Single replacements in a minibinder against a nuclease-like protein

The surface that the binder covered was largely helical and rich in arginine, with aromatic and aliphatic side chains among the charges. It belonged to a nuclease-like protein from Neisseriaceae. Nothing here was measured; every structure and outcome was predicted.

Target sequence: MTLSAALLSGFILLSSACAKSVEVENPEQADNARIYHATVKNVHDGDTIRVTDGHGREIRIRMAYIDAPELNQAHGQSSRDALRTVLQRQNVQIEVFDTDQYGRQVARVLLDGRDVNLQQIRQGNAWHYRSIARRNQNPADYAQYERSEAAAKQERAGLWRDRNPMAPWTYRQQQRRNEQ

Starting binder sequence: SIETKKEEIASLYSELDELTNILLKLQSAKSKTSSSETKAEISFKEKNVVKEIRLLIKILQEVKKELKEEKAQ

Modelled complex:
């Protein structure tokens, strides 16, 4: 069994690190800070990318509040390919909410002002990850993501073409059991 | 809605299952090393995992309560 860095690191540390870091420095900047420009270098899957910032640093981004099918799960490759078509080699803004224990930034990806995390949900390429969002997502964004998922389901977009698609957290749990 | 709360509960159980497996692997690694530096690093990770497990259990209880209340409407 491998530690699922995408799930564990991205959301466990988000709740802990974000709460503690709010007290430290320049508190008036904490609400607006941590947006930067970057170029997308690689799209690993439907919710994970690697970017290069303006200083040449490579940064792994876990797209916040969504959960895409795993690559070896049904719809995993189509979810990644959709994201790749939108983001590969593009200049984006990265809005950072937290940094996980593996050094990934948990973030919103903006392309020309458009929320690409939300687009993944709206096109049926990812779930709204409610268990994590309940704690940390601001209420207006939560409602918007929830409405967009409902619209994707109603339109049978992407993975919602399946009548009973398996959620990625269920898939990961099954994979852990099968490795025993 | 009822269905979204059921979905949320399922994801919480999956997260707890993964954290439990991580904790067990950390405990096993700790018992296999004689390095005090490595033991300290593992203990720090263990404390963070336990803290997150406790948080998720609290949230799970809250969502289960909300689901029960919604079904009673």
């Amino acid at each position: 069994m491998t530690l699922s860095a995408a799930l564990l690191s991205g959301f466990i540390l988000l709740s802990s690190a974000c709460a503690k870091s709010v007290e430290v420095e320049n508190p008036e900047q904490a609400d607006n800070a941590r947006i930067y420009h970057a170029t997308v270098k690689n799209v690993h899957d439907g919710d994970t990318i690697r970017v290069t910032d303006g200083h040449g640093r490579e940064i792994r981004i876990r797209m916040a509040y969504i959960d895409a099918p795993e690559l070896n799960q049904a719809h995993g490759q189509s979810s990644r390919d959709a994201l790749r078509t939108v983001l590969q080699r593009q200049n984006v803004q990265i809005e950072v909410f937290d940094t996980d224990q593996y050094g990934r930034q948990v973030a919103r990806v903006l392309l020309d002002g458009r929320d690409v995390n939300l687009q993944q949900i709206r096109q049926g390429n990812a779930w709204h990850y409610r268990s994590i969002a309940r704690r940390n997502q601001n209420p207006a964004d939560y409602a918007q993501y929830e409405r967009s998922e409902a619209a994707a389901k109603q339109e049978r977009a992407g993975l919602w073409r399946d009548r009973n698609p398996m959620a990625p957290w269920t898939y990961r749990q099954q994979q852990r059991r099968n490795e025993q | 809605s009822i269905e979204t709360k059921k979905e949320e509960i399922a994801s919480l159980y999956s997260e707890l299952d993964e954290l439990t497996n991580i904790l067990l692997k950390l405990q096993s690694a700790k018992s296999k090393t004689s390095s005090s530096e490595t033991k300290a690093e593992i203990s720090f990770k263990e404390k963070n995992v336990v803290k997150e497990i406790r948080l998720l259990i609290k949230i799970l209880q809250e969502v289960k309560k909300e689901l029960k209340e919604e079904k009673a409407q």

The 73-residue binder met the target with two helices. The first lay along target Arg130, Ser131, Trp169 and Arg176, and the second faced target Arg134 and Arg135. Each mutant made one replacement in the working design, meaning the best design so far, and was compared with it.

L56Y replaced binder Leu56, a second-helix residue that only grazed target Arg135. Checked in silico, it looked like a wash and was not kept. The tyrosine rested against target Ile132, but the binder shifted, and its Leu19 and Ile22 left target Ile12 and Leu8. Gain and loss may have cancelled.

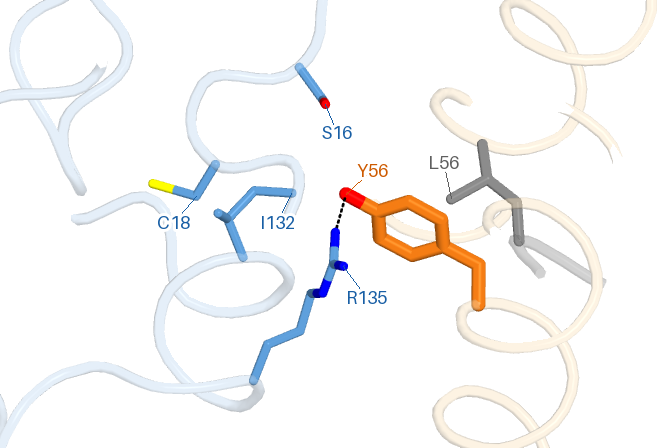
L56Y, with the old side chain in gray, the new one in orange, and target residues including Ile132 and Arg135 in blue. Throughout, dashed lines are the polar contacts of just the one model drawn; the text counts only contacts that most of the models share.

K25D reversed the charge of binder Lys25, a first-helix residue with no lasting target contact. Against the target, this form was predicted to perform worse than the working design. It had no reliable placement, and the contacts did not explain the loss.

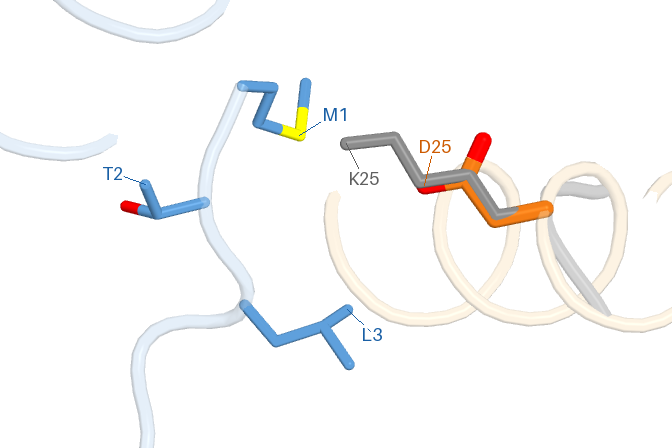
K25D laid onto the earlier pose, with target Met1, Thr2 and Leu3.

E18T replaced binder Glu18, which formed a salt bridge from the first helix to target Arg176. Computationally, the mutant bound less favorably than the working design. Its position on the target was uncertain. Threonine is short, neutral and less suited to helices, so it may have cost both attraction and helix stability.

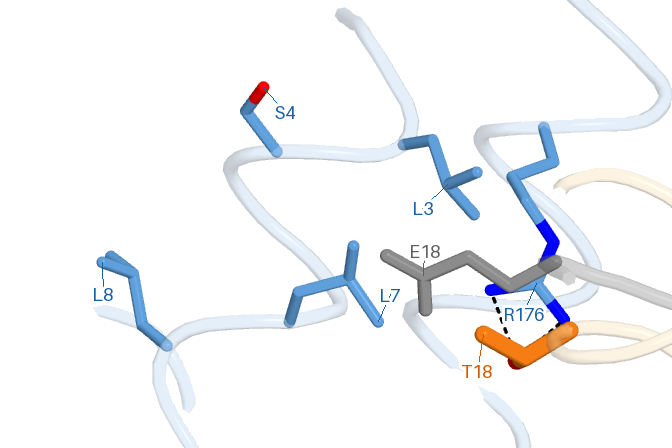
E18T with target Leu7, Leu8 and Arg176.

E52V replaced binder Glu52, the second helix's salt-bridge partner for target Arg135. Predicted affinity was roughly conserved, and the working design stood. Valine met target Leu14 in a shifted pose, while binder Leu19 and Ile22 lost target Ile12 and Leu8. The new nonpolar contact perhaps offset the losses.

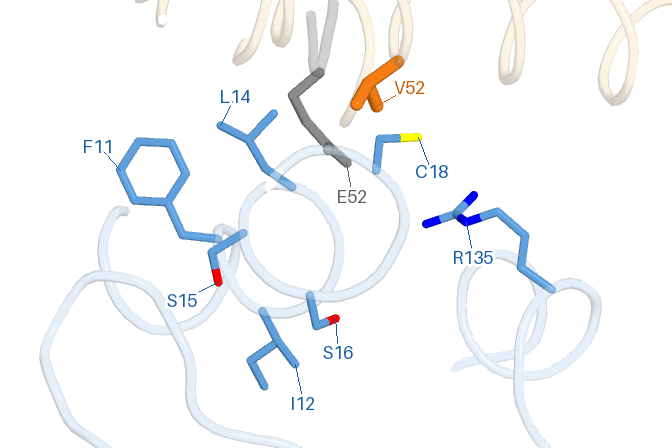
E52V with target Ile12, Leu14 and Arg135.

K51R replaced binder Lys51, on the second helix and without a consistent target partner. In silico, it looked like a downgrade. No dependable pose emerged, and with the charge preserved and no contact at stake, the cause remained unclear.

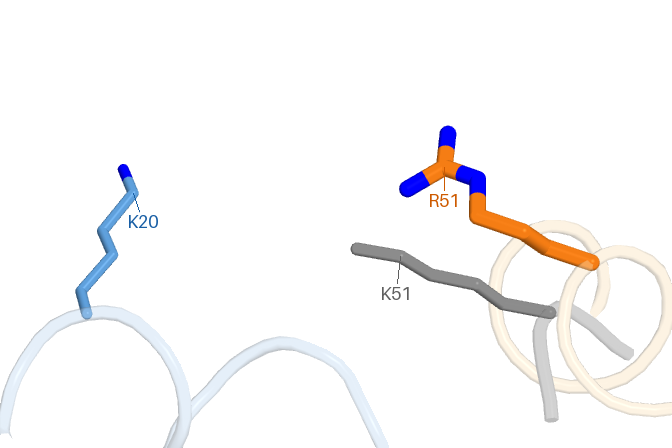
K51R with target Lys20.

E66Q neutralized binder Glu66, which formed a salt bridge to target Arg134 from late in the second helix. This form was predicted to perform far worse than the working design. It could not be placed with confidence. Because glutamine nearly matches glutamate in shape, the negative charge was probably what mattered.

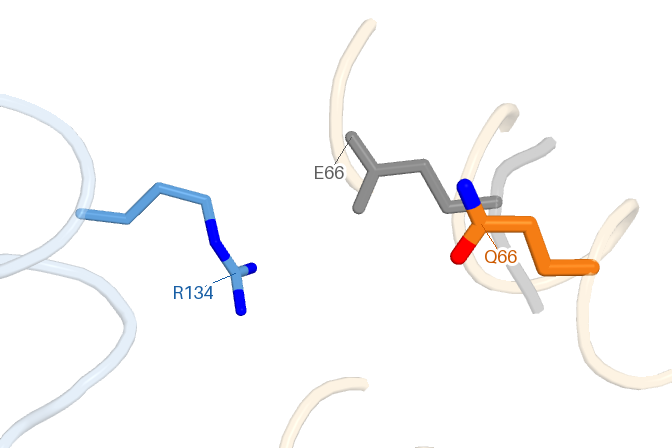
E66Q with target Arg134.

I59E replaced binder Ile59, a second-helix residue lying against target Arg135. Computed binding compared unfavorably with the working design, and the pose was unresolved. An acid beside arginine can sound attractive, but arginine also has a hydrocarbon stem, which isoleucine may have covered better.

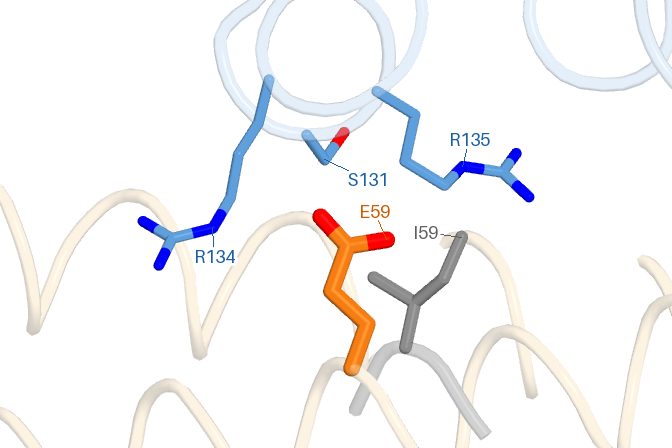
I59E with target Ser131, Arg134 and Arg135.

D17Y replaced binder Asp17, whose salt bridge joined the first helix to target Arg176. Introduced into the binder, it severely compromised predicted affinity. No trustworthy pose was found. A bulky, neutral ring presumably could not make up for the lost charge pair.

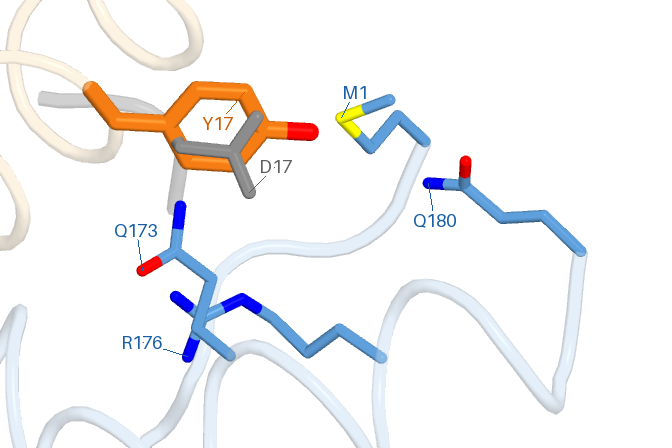
D17Y with target Gln173, Arg176 and Gln180.

E15K reversed the charge of binder Glu15, a first-helix residue hydrogen-bonded to target Tyr129. Checked in silico, it looked like a large upgrade and became the working design. The lysine itself only brushed target Gln101 and Tyr129. The binder shifted, however: its Glu18 gained a hydrogen bond to target Tyr102, and its Ile22 settled against that ring, while binder Leu19 and Ile22 released target Ile12 and Leu8. The benefit probably came from this repositioning more than from any contact of the lysine.

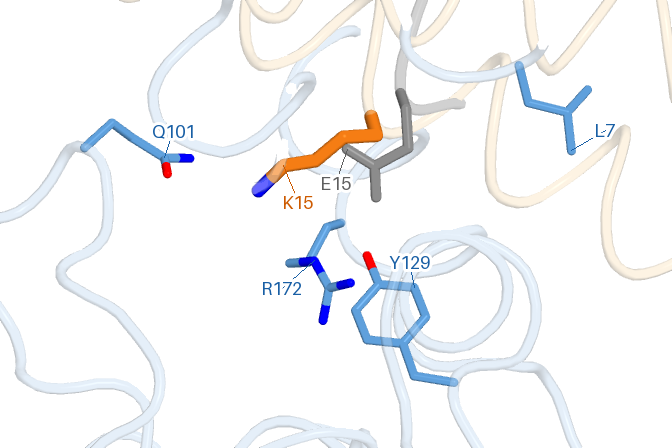
E15K with target Gln101, Tyr129 and Arg172.

L12A, made with E15K now in place, shortened binder Leu12, a first-helix residue resting on target Ser131. This form was predicted to perform far worse than the working design. Its placement was uncertain, but alanine was probably too small to fill the space against the serine.

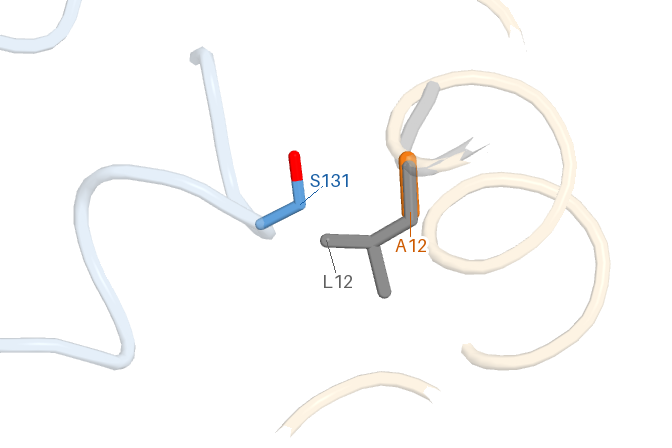
L12A laid onto the earlier pose, with target Ser131.

L55A shortened binder Leu55, which leaned on target Arg135 from the second helix. Computationally, the mutant bound much less favorably than the working design. It had no reliable pose, possibly because the arginine had lost part of its nonpolar support.

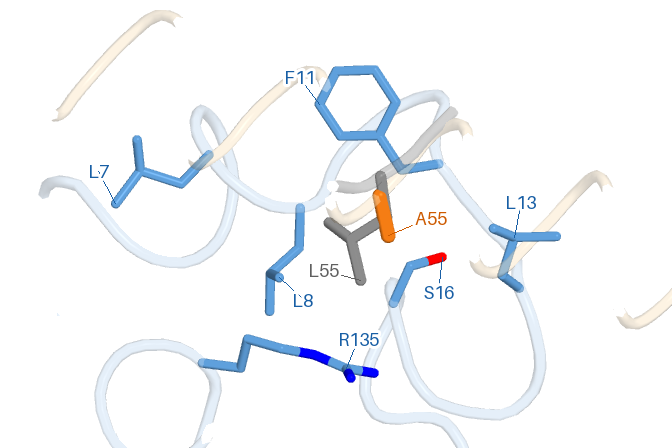
L55A laid onto the earlier pose, with target Phe11, Leu13 and Arg135.

L55F put an aromatic ring in place of the same binder leucine beside target Arg135. Predicted affinity was compromised. Phenylalanine still reached the arginine, but the pose moved and binder Ile59 lost its own contact there. Taken with the alanine result, this suggested a site sized for leucine.

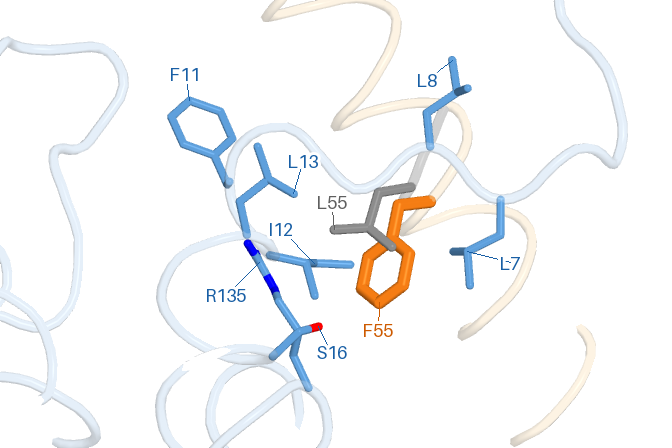
L55F with target Phe11, Ile12 and Arg135.

E66Q was next made in the E15K background, where binder Glu66 still paired with target Arg134. In silico, it looked like a large downgrade, again without a dependable pose. The need for this charge had apparently survived the binder's repositioning.

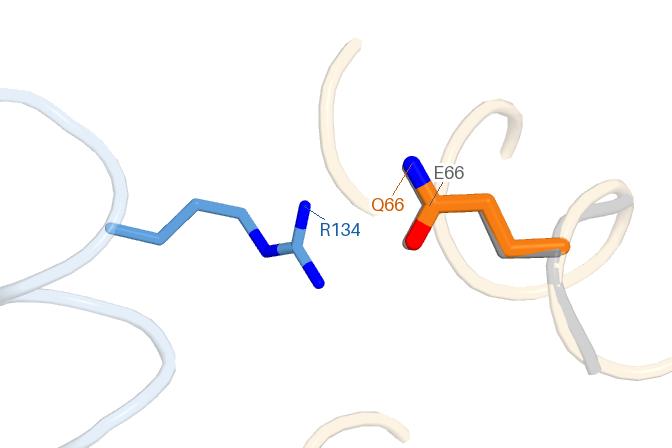
E66Q laid onto the earlier pose, with target Arg134.

I22L exchanged binder Ile22, which now lay against target Gln101 and Tyr102 from the first helix, for its isomer. This form was predicted to perform better than the working design and was carried forward. The pose adjusted, with leucine resting on target Tyr102. Branching farther from the backbone may have suited both the helix and the ring while preserving nonpolar bulk.

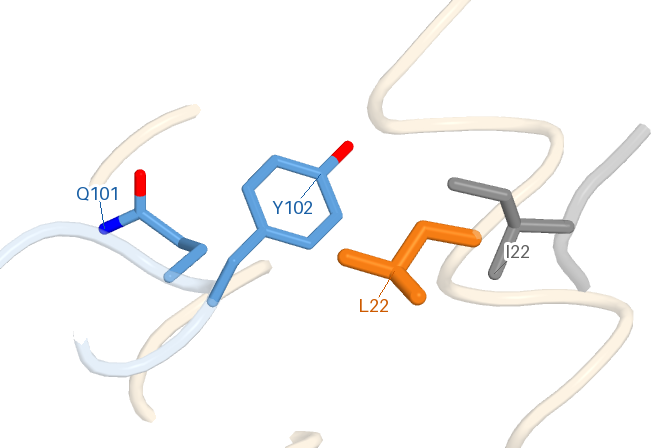
I22L with target Gln101 and Tyr102.

L22A trimmed the new binder Leu22, the neighbor of target Tyr102. Computed binding was far less favorable than for the working design. Alanine held no persistent contact, and although binder Leu19 reached target Gln101 in the shifted pose, that did not appear to compensate. The position seemed to need enough length to meet the ring.

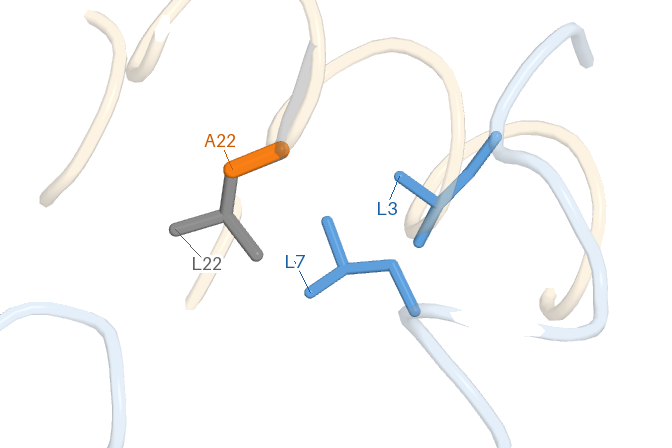
L22A, with the old binder laid onto the new pose, and target Leu3 and Leu7.

E66R reversed the charge of binder Glu66, still the salt-bridge partner of target Arg134. Introduced into the binder, it sharply reduced predicted affinity. The pose was unresolved. Like glutamine, arginine removed the negative charge, and it may also have repelled the target arginine.

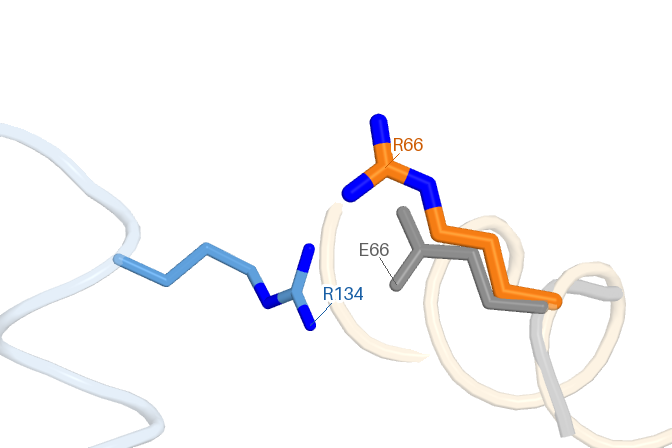
E66R laid onto the earlier pose, with target Arg134.

The best design overall carried E15K and I22L. It was predicted to bind far better than the starting binder, with a confidently modelled interface.

Final binder sequence: SIETKKEEIASLYSKLDELTNLLLKLQSAKSKTSSSETKAEISFKEKNVVKEIRLLIKILQEVKKELKEEKAQ

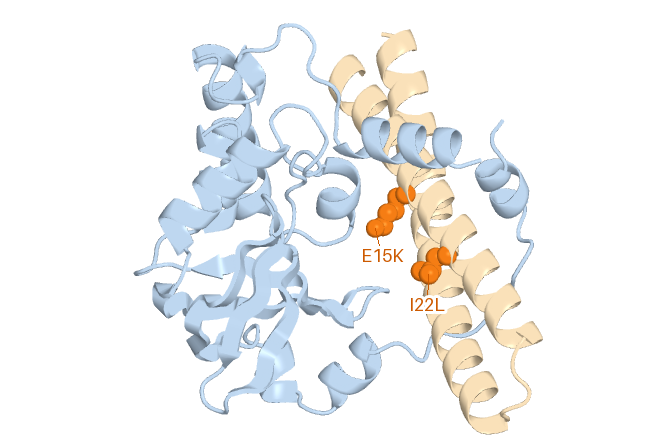
The final complex, with the target in pale blue, the binder in pale orange, and the E15K and I22L side chains as orange spheres.

The predictions favored a binder that met this target's arginines with both charge and nonpolar packing. Acidic side chains were preferred at binder Glu66, opposite target Arg134, and at binder Asp17, opposite target Arg176. Medium-sized aliphatic ones suited binder Leu55 and Ile59 against target Arg135, and binder Leu12 against target Ser131. At the target's Tyr102 loop, the favored binder offered a hydrogen bond from Glu18 and packing from Leu22, an arrangement that followed from having lysine at position 15. Binder Glu7, Glu8, Ser11 and Ser14 also engaged the target patch around Arg130, Ser131 and Trp169, although their preferences went untested.

The predictions argued against removing the acids at binder positions 17, 18 and 66, shrinking the leucines at 12, 22 and 55 to alanine, or placing phenylalanine at 55 or glutamate at 59. Binder positions 52 and 56 tolerated the replacements tried, whereas 25 and 51 did not, so a lack of steady target contact was no guarantee that a residue could be changed freely.